The target was the S23 ribosomal protein of Tannerella serpentiformis, possibly a single domain of it: MAGKSFRELIVWERAMQLAVYAYRLTLLLPREEKFAIGDQMRRSAVSIPSNIAEGNARGPKEMVHFLQYAQGSRVELETQVEICYRVGYITEAHLRQHIELSTEVGRMISSMIKTLSKYY

The starting design was a 65-residue minibinder: MPKTEEQRRFDEAVRLAYEIGLSDDDTTEDDLVAVIQALAIFFGVTPNLAAQAREAARKILERRA

Predicted complex (target, then binder):
């Protein structure tokens, strides 16, 4: 069944790790931001693996579309995390760790889109 | 042992991924696993072949060196 199979995708597992790390970053935010930019970060973070899972569940013709949505959410989240760094809420080390996870996921998504687009 | 139809489709996904792995020096093992899995899904292979995707990705990278 397609729904169970998404957990076997490496891109989904890495997207989950990225999302969990972003959730941990929201715990470092000032109280006022935990339900402001923190809420935005959590929504963007959840969207990444959620779109991967939905694309897998809907089938191969829909997969590229949902991977593109996941990529958009990934860059949105990275922007939000960088804002947190520039305003002083998180450290440079936090930002570098997020970028490492985000770049890994982004490269996988890009490779999958490039490959699948050759067959549509 | 003769290959199943599912195994033949998986082998095709690996063959196509091989071309991509040779054309991009930045491709990591994890990137190839993701590509093989995407192609396998496209060819109708069940994702329970995750361990095979990793083994195939490693072999592709070994040939590049």
């Amino acid at each position: 069944m397609a729904g169970k199979s998404f957990r076997e995708l490496i891109v989904w597992e890495r997207a989950m790790q990225l999302a969990v790390y972003a959730y941990r970053l929201t715990l470092l935010l000032p109280r006022e931001e935990k339900f402001a930019i923190g809420d935005q970060m959590r929504r963007s973070a959840v969207s990444i693996p959620s779109n991967i899972a939905e694309g897998n569940a809907r089938g191969p013709k829909e997969m590229v579309h949902f991977l593109q949505y996941a990529q958009g959410s990934r860059v949105e989240l990275e922007t939000q995390v960088e804002i947190c760094y520039r305003v002083g809420y998180i450290t440079e080390a936090h930002l570098r760790q997020h970028i490492e996870l985000s770049t890994e996921v982004g490269r996988m998504i890009s490779s999958m889109i490039k490959t699948l687009s050759k067959y549509y | 042992m003769p290959k199943t139809e599912e195994q033949r489709r998986f082998d095709e996904a690996v063959r196509l991924a091989y071309e991509i792995g040779l054309s991009d020096d930045d491709t990591t093992e994890d990137d190839l696993v993701a590509v093989i899995q995407a192609l396998a899904i496209f060819f109708g292979v069940t994702p329970n072949l995750a361990a095979q995707a990793r083994e195939a990705a490693r072999k592709i990278l070994e040939r590049r060196a």

The site joined three stretches of the target: residues E8 to R14, a patch around P60, and a helix running from R107 to L116, followed by a loop bearing K118 and Y119. Helix 2 of the binder lay across this surface, with its acidic end near target R14 and R107 and its hydrophobic end near target P60 and Y119. Helix 1 touched the site at target T115 and Y119.

All structures were predicted, and every statement about binding rests on a computed assessment of their interfaces, not on measurement. Each variant was made from the best design so far, called the baseline, and compared with it. All edits refer to binder positions.

## Variant 1: I41L + F42M

I41L + F42M left predicted binding about the same. Both positions lay in helix 2. I41 had packed on target L9, whereas the leucine met target P60 and M63. F42 had rested among target P60, L116, Y119 and Y120, and methionine kept only the tyrosines. Binder L16 also lost its contact with target Y119. The new hydrophobic contacts may have offset those lost, and the starting design remained the baseline.

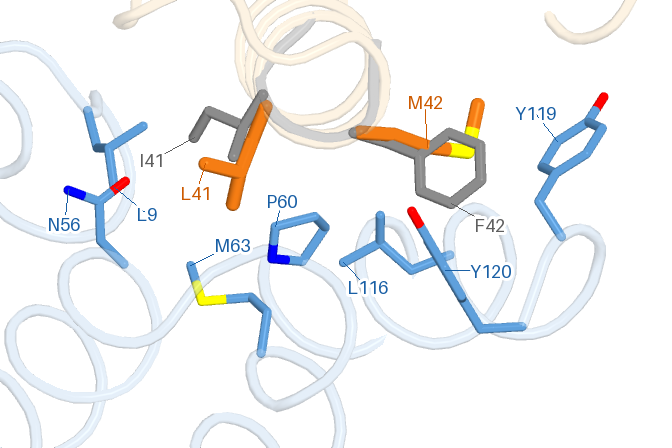
I41L + F42M near target L9, P60, M63 and Y119, with old side chains in gray, new ones in orange and target residues in blue. Only one of the repeated predictions is pictured each time, with dashes for its possible hydrogen bonds; the discussion ignores those that don't recur across predictions.

## Variant 2: A34K + F42K + P47N

A34K + F42K + P47N came out far behind in the prediction. In the baseline, A34 of helix 2 sat against target M108 and M112, F42 covered the patch around target L116, and the loop residue P47 touched target S5. The variant could not be placed reliably. Charged lysines probably suited these nonpolar surfaces poorly, although the share of each edit could not be separated.

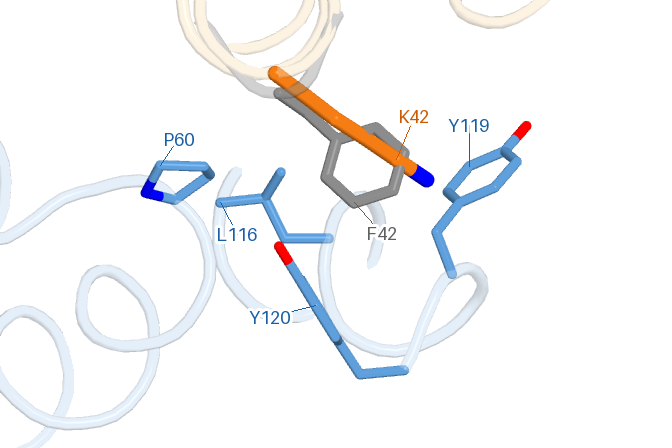
F42K, laid onto the baseline pose, with target P60, L116, Y119 and Y120.

## Variant 3: V33G + N48R

V33G + N48R was expected to reduce affinity sharply. V33 in helix 2 had packed on target I10, while the loop residue N48 only grazed target E8. No dependable pose emerged for the variant. Glycine would have removed the side chain covering target I10, a plausible cause, though the arginine may also have contributed.

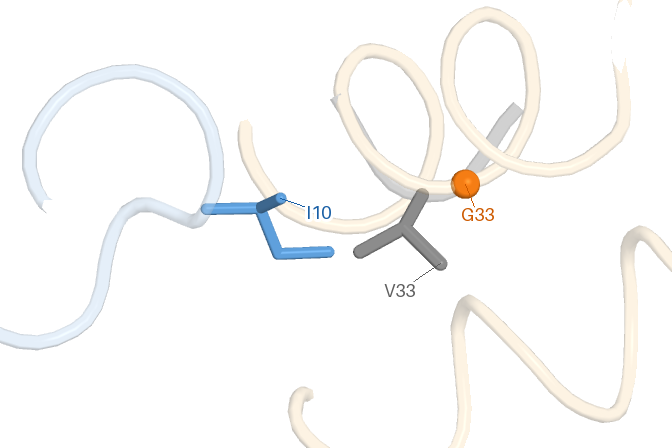
V33G beside target I10.

## Variant 4: D26Y + V33Y

The pair D26Y + V33Y was predicted to diminish binding. Binder D26, in a loop, had no stable contact to lose, but V33 had been the partner of target I10. The position of the edited binder was uncertain. Taken with the glycine variant, the result suggested that target I10 favored a medium-sized aliphatic neighbor, although neither variant isolated position 33.

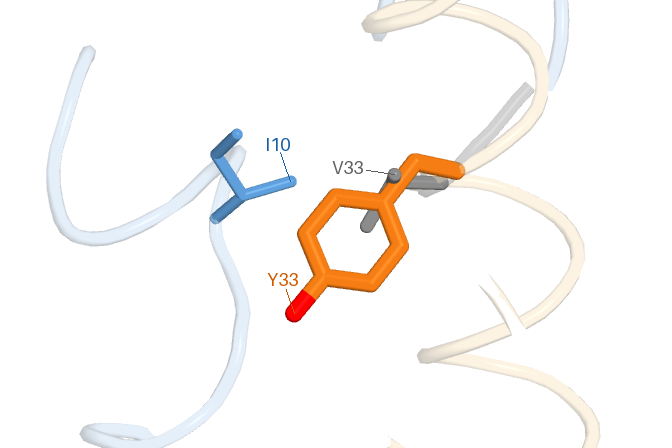
V33Y beside target I10.

## Variant 5: T28D + D30E

With T28D + D30E, the design came out behind in the prediction. The loop residue T28 had brushed target R107. D30, early in helix 2, had packed on target I10 and M108 and formed a salt bridge with target R14, while lying near the acidic target E104. The variant gave no trustworthy pose. The longer glutamate may have misaligned the bridge, or the added negative charge may have been unwelcome near E104.

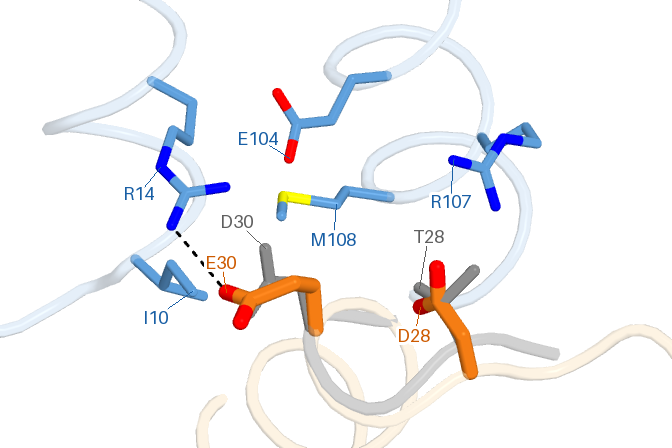
T28D + D30E with target I10, R14, E104, R107 and M108.

## Variant 6: A38R

The single edit A38R was predicted to diminish binding severely. The alanine's methyl group had projected from helix 2 onto target M112 and L116, and with arginine no convincing complex formed. The loss belonged to this position alone, most likely because a long, charged side chain could not fit where the helices met so closely.

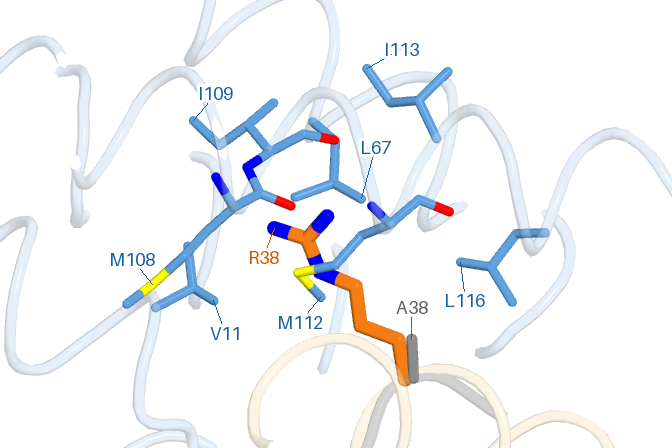
A38R, superimposed on the baseline pose, with target residues including M108, M112 and L116.

## Variant 7: V35T + I41A

Reduced affinity was expected for V35T + I41A. Within helix 2, V35 had packed on target S111 and T115, and I41 on target L9. Threonine kept the shape of valine but added polarity, and alanine removed most of a hydrophobic side chain. Without a reliable pose for the variant, the contacts could not show which change mattered.

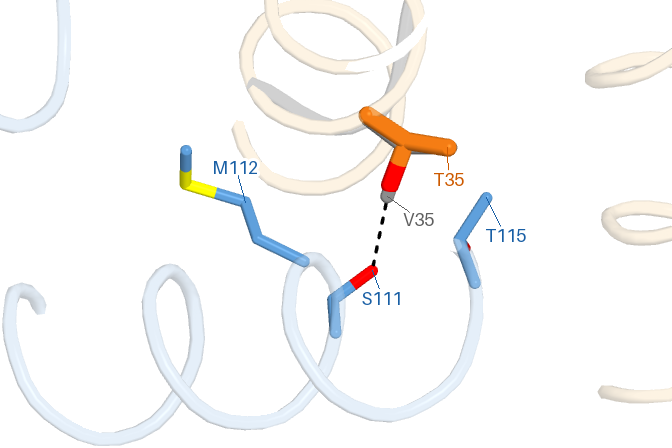
V35T with target S111, M112 and T115.

## Variant 8: Q37K

Q37K put the design far behind in the prediction. From the middle of helix 2, the glutamine had hydrogen bonded to the backbone of target E8 and I10 while packing on target L9. Lysine left the binder without a well-defined placement. An amide can both donate and accept hydrogen bonds, whereas lysine can only donate, so it probably could not reproduce this pairing.

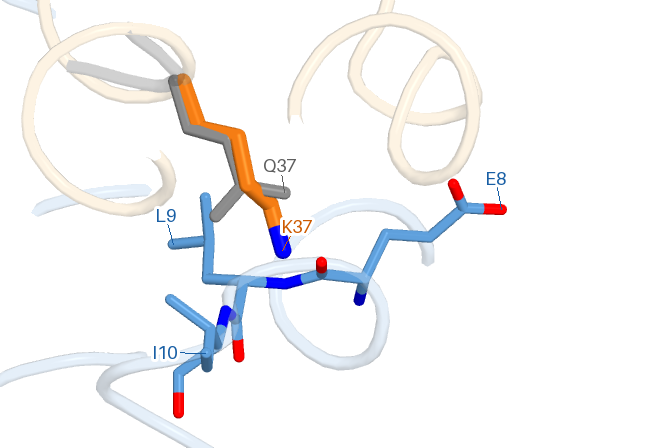
Q37K, laid onto the baseline pose, with target E8, L9 and I10.

## Variant 9: L16E

L16E was predicted to boost binding, and it became the new baseline. The helix 1 leucine had packed on target Y119, whereas glutamate only lightly touched target K118 and Y119. Binder F43 now packed on that tyrosine, while the packing of I20 on target T115 and of P47 on target S5 was lost. An acidic residue may have suited this edge of the site because of the nearby lysine, although such faint contact explained the gain only in part.

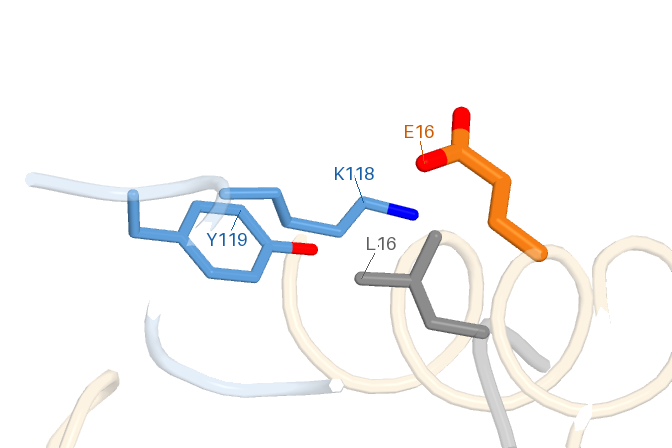
L16E with target K118 and Y119.

## Variant 10: Q37E

Introduced into the L16E baseline, Q37E was expected to reduce affinity. Glutamate packed on target L9 and I10 and kept the hydrogen bond to the I10 backbone, but the bond to the target E8 backbone disappeared. Although almost identical to glutamine in shape, charged glutamate has no side-chain donor, which probably accounted for the loss.

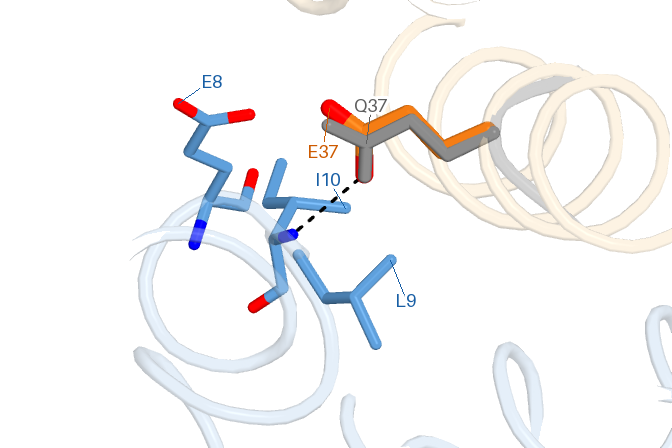
Q37E with target E8, L9 and I10.

## Variant 11: Q37S

Q37S came out far behind in the prediction, and the binder no longer settled into a credible pose. Serine can donate and accept hydrogen bonds, but it was presumably too short to reach the backbone of target E8 and I10 or to cover target L9 as glutamine had.

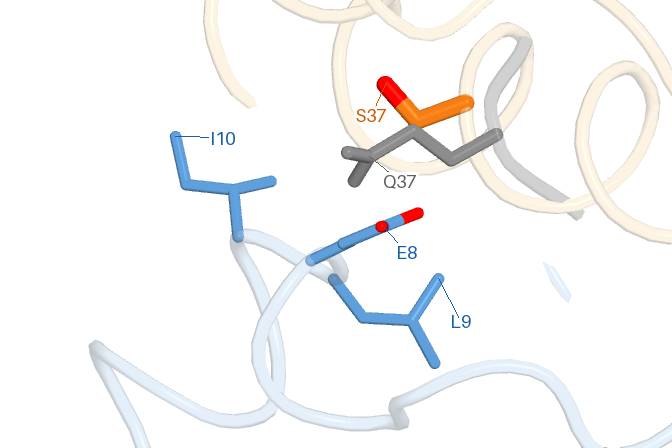
Q37S with target E8, L9 and I10.

## Variant 12: V35N + Q37S

V35N + Q37S was predicted to diminish binding greatly. The edits replaced both the valine facing target S111 and T115 and the glutamine bonded to the target backbone, and the resulting pose was unreliable. Since Q37S alone had already caused a large loss, little could be inferred about asparagine at position 35.

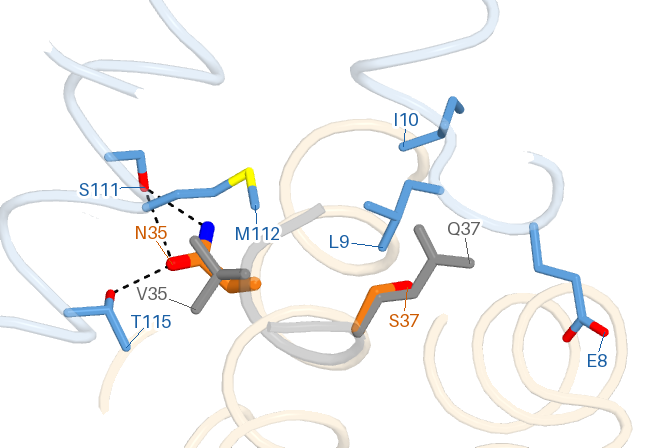
V35N + Q37S with target E8, L9, I10, S111, M112 and T115.

## Variant 13: A17H + D30Q + F42W

The combination A17H + D30Q + F42W fell behind in the prediction. In helix 1, A17 had skimmed target T115, and histidine added only a light touch on target K118. W42 kept the same partners as phenylalanine. Q30 still packed on target I10 and M108, but the salt bridge to target R14 became a hydrogen bond. Losing that charge pair was a plausible cause, though it was not isolated. New contacts from binder I41 to target P60 and from the A50 backbone to target E8 did not compensate.

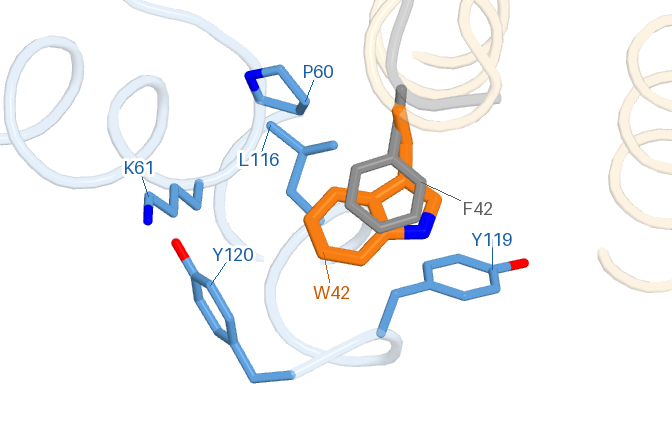
F42W with target P60, K61, L116, Y119 and Y120.

## Variant 14: I20S + D31E + I41V

I20S + D31E + I41V was expected to enhance affinity, and all three edits joined L16E in the baseline. In helix 2, E31 retained the packing and salt bridge that aspartate had made with target R107 and added a hydrogen bond to target S111. The backbone of binder D26 also bonded to target R107. Position 20 in helix 1 stayed marginal, grazing target K114 instead of K118. V41 only brushed target L9 and N56, and binder D30 stopped packing on target M108. The richer polar network may have outweighed the lost packing, but no single edit could be credited.

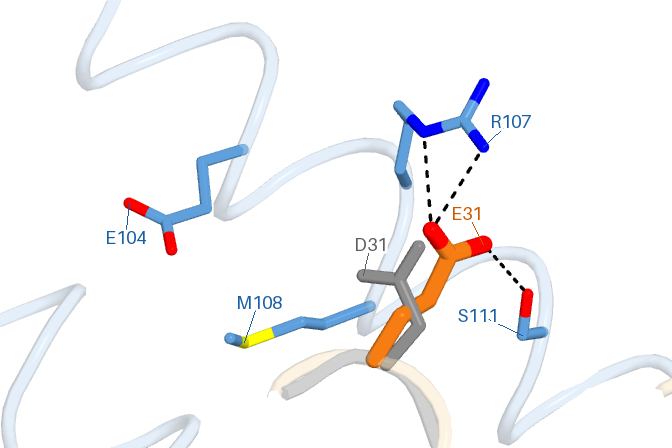
D31E with target E104, R107, M108 and S111.

## Variant 15: E16Q + V35N

E16Q + V35N was predicted to diminish binding. In this baseline E16 hydrogen bonded to target Y119, and glutamine did likewise. V35 had packed on target S111, M112 and T115, while asparagine packed on the first two and hydrogen bonded to S111 and T115. Target Y119 gained binder L39 as a partner but lost A13 and F43, and binder R54 came close to the like-charged target R14. The new bonds may not have repaid the cost of burying an amide, and removing the charge at position 16 may also have mattered.

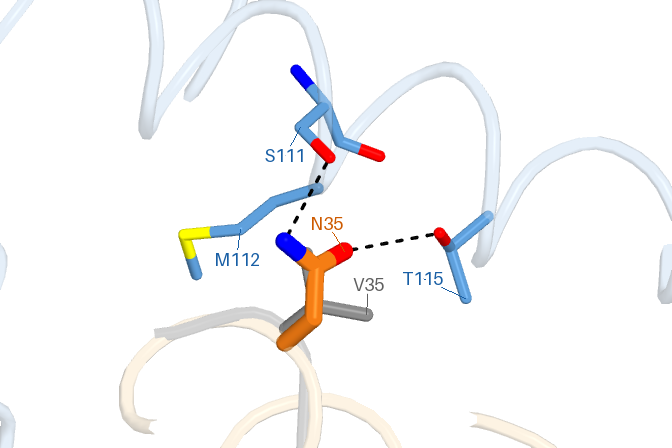
V35N with target S111, M112 and T115.

## Variant 16: A38T + L49A

The prediction placed A38T + L49A behind the baseline. Threonine met target M112 and L116, as alanine had. Shortening L49 in helix 3 removed its packing on target E8, and binder A13 lost contact with target Y119. Either a branched, polar residue in the close fit at position 38 or the lost support from helix 3 could have been responsible.

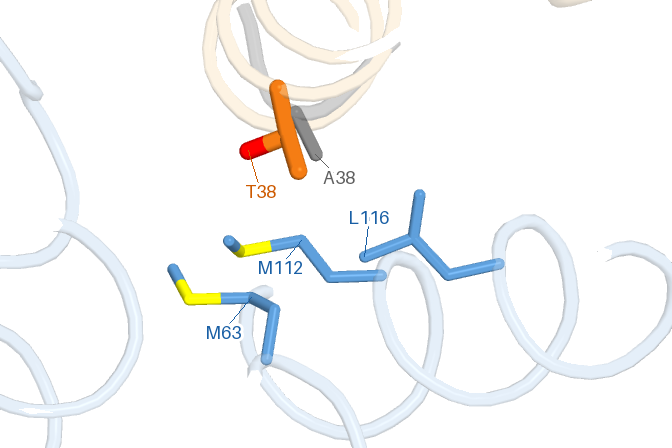
A38T with target M63, M112 and L116.

## Variant 17: Q37L

A large reduction in affinity was expected from Q37L. Leucine still packed on target L9, but the hydrogen bonds to the backbone of target E8 and I10 were gone. Because the packing survived, this single edit gave the clearest indication that the value of glutamine lay in those bonds.

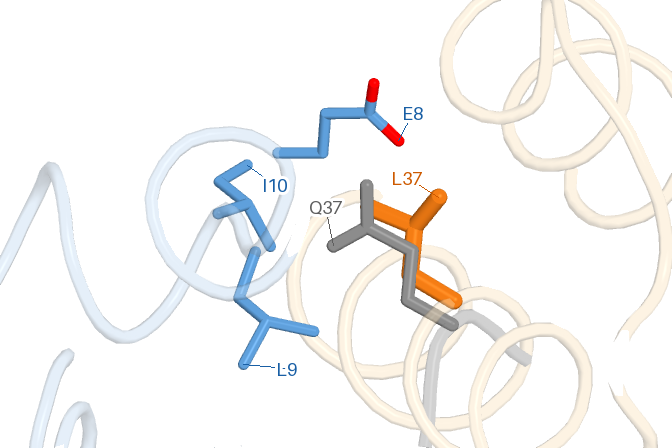
Q37L with target E8, L9 and I10.

## Variant 18: D30K + A38K + F42A

D30K + A38K + F42A came out far behind in the prediction, with no reliable arrangement of the complex. The edits reversed the charge facing target R14, put a long cation against target M112 and L116, and removed the ring that had covered target P60, L116 and Y119. Any of these could have contributed, and the lysine at position 38 recalled the result for A38R.

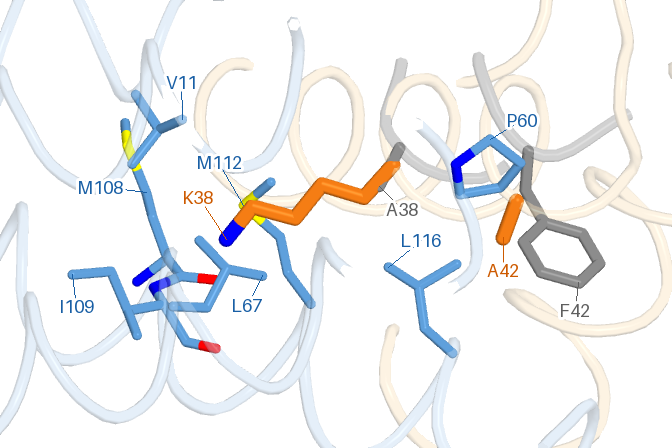
A38K + F42A, superimposed on the baseline pose, with target residues including P60, M112 and L116.

## Variant 19: E12K + V35G

E12K + V35G was predicted to boost binding, and both edits were kept. E12 in helix 1 had made no lasting contact, and lysine only grazed target Y119. Glycine gave up the valine's packing on target S111, M112 and T115, but its backbone hydrogen bonded to T115. Binder L22, in a loop, now packed on target S111 and T115, D30 regained target M108, and A13 lost target Y119. Removing the valine may have let the helix and loop settle closer to the target, although a contribution from K12 could not be excluded.

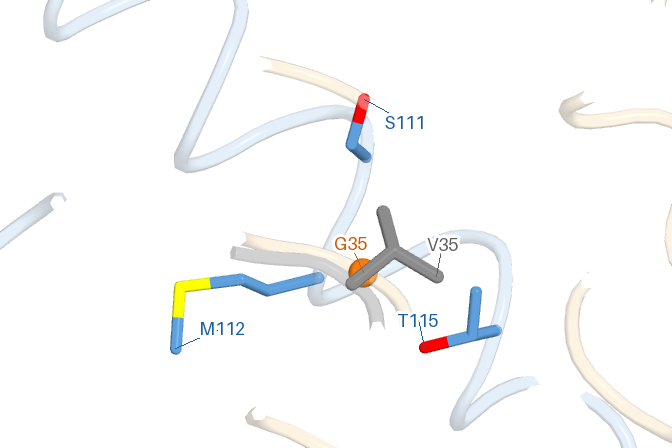
V35G with target S111, M112 and T115.

## The final design and the preferences of the site

The best design overall was variant 19, carrying E12K + L16E + I20S + D31E + V35G + I41V. It came out far ahead of the starting design in the prediction, and its interface was modelled with confidence.

Its sequence was: MPKTEEQRRFDKAVREAYESGLSDDDTTEDELVAGIQALAVFFGVTPNLAAQAREAARKILERRA

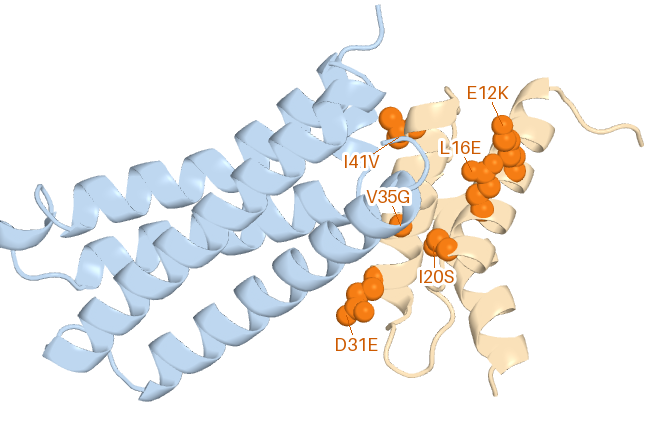
The final complex, with the target in pale blue, the binder in pale orange and side chains that differ from the start as orange spheres.

The predictions favored an interface carried by binder helix 2, with the firmest evidence at positions 37 and 38. Position 37 called for glutamine, whose length and amide matched the backbone of target E8 and I10. Lysine, glutamate, serine and leucine all fell behind there. Position 38 did best with a small, nonpolar alanine against target M112 and L116.

Combined edits pointed, less directly, to alanine at 34 against the target methionines, valine at 33 against target I10, and a large hydrophobic residue such as phenylalanine at 42. Position 41 tolerated isoleucine, leucine or valine. Acidic residues suited the start of the helix, with aspartate at 30 facing target R14 and glutamate at 31 facing target R107. Glycine at 35 accompanied a predicted gain, whereas threonine and asparagine accompanied losses. Outside helix 2, glutamate was preferred to leucine at 16, near target K118 and Y119, and binder L22 and L49 supplied flanking contacts.

Above all, the predictions favored keeping long, charged side chains out of positions 34, 38 and 42, preserving the negative charge opposite target R14, and leaving the backbone hydrogen bonds made by the Q37 side chain intact.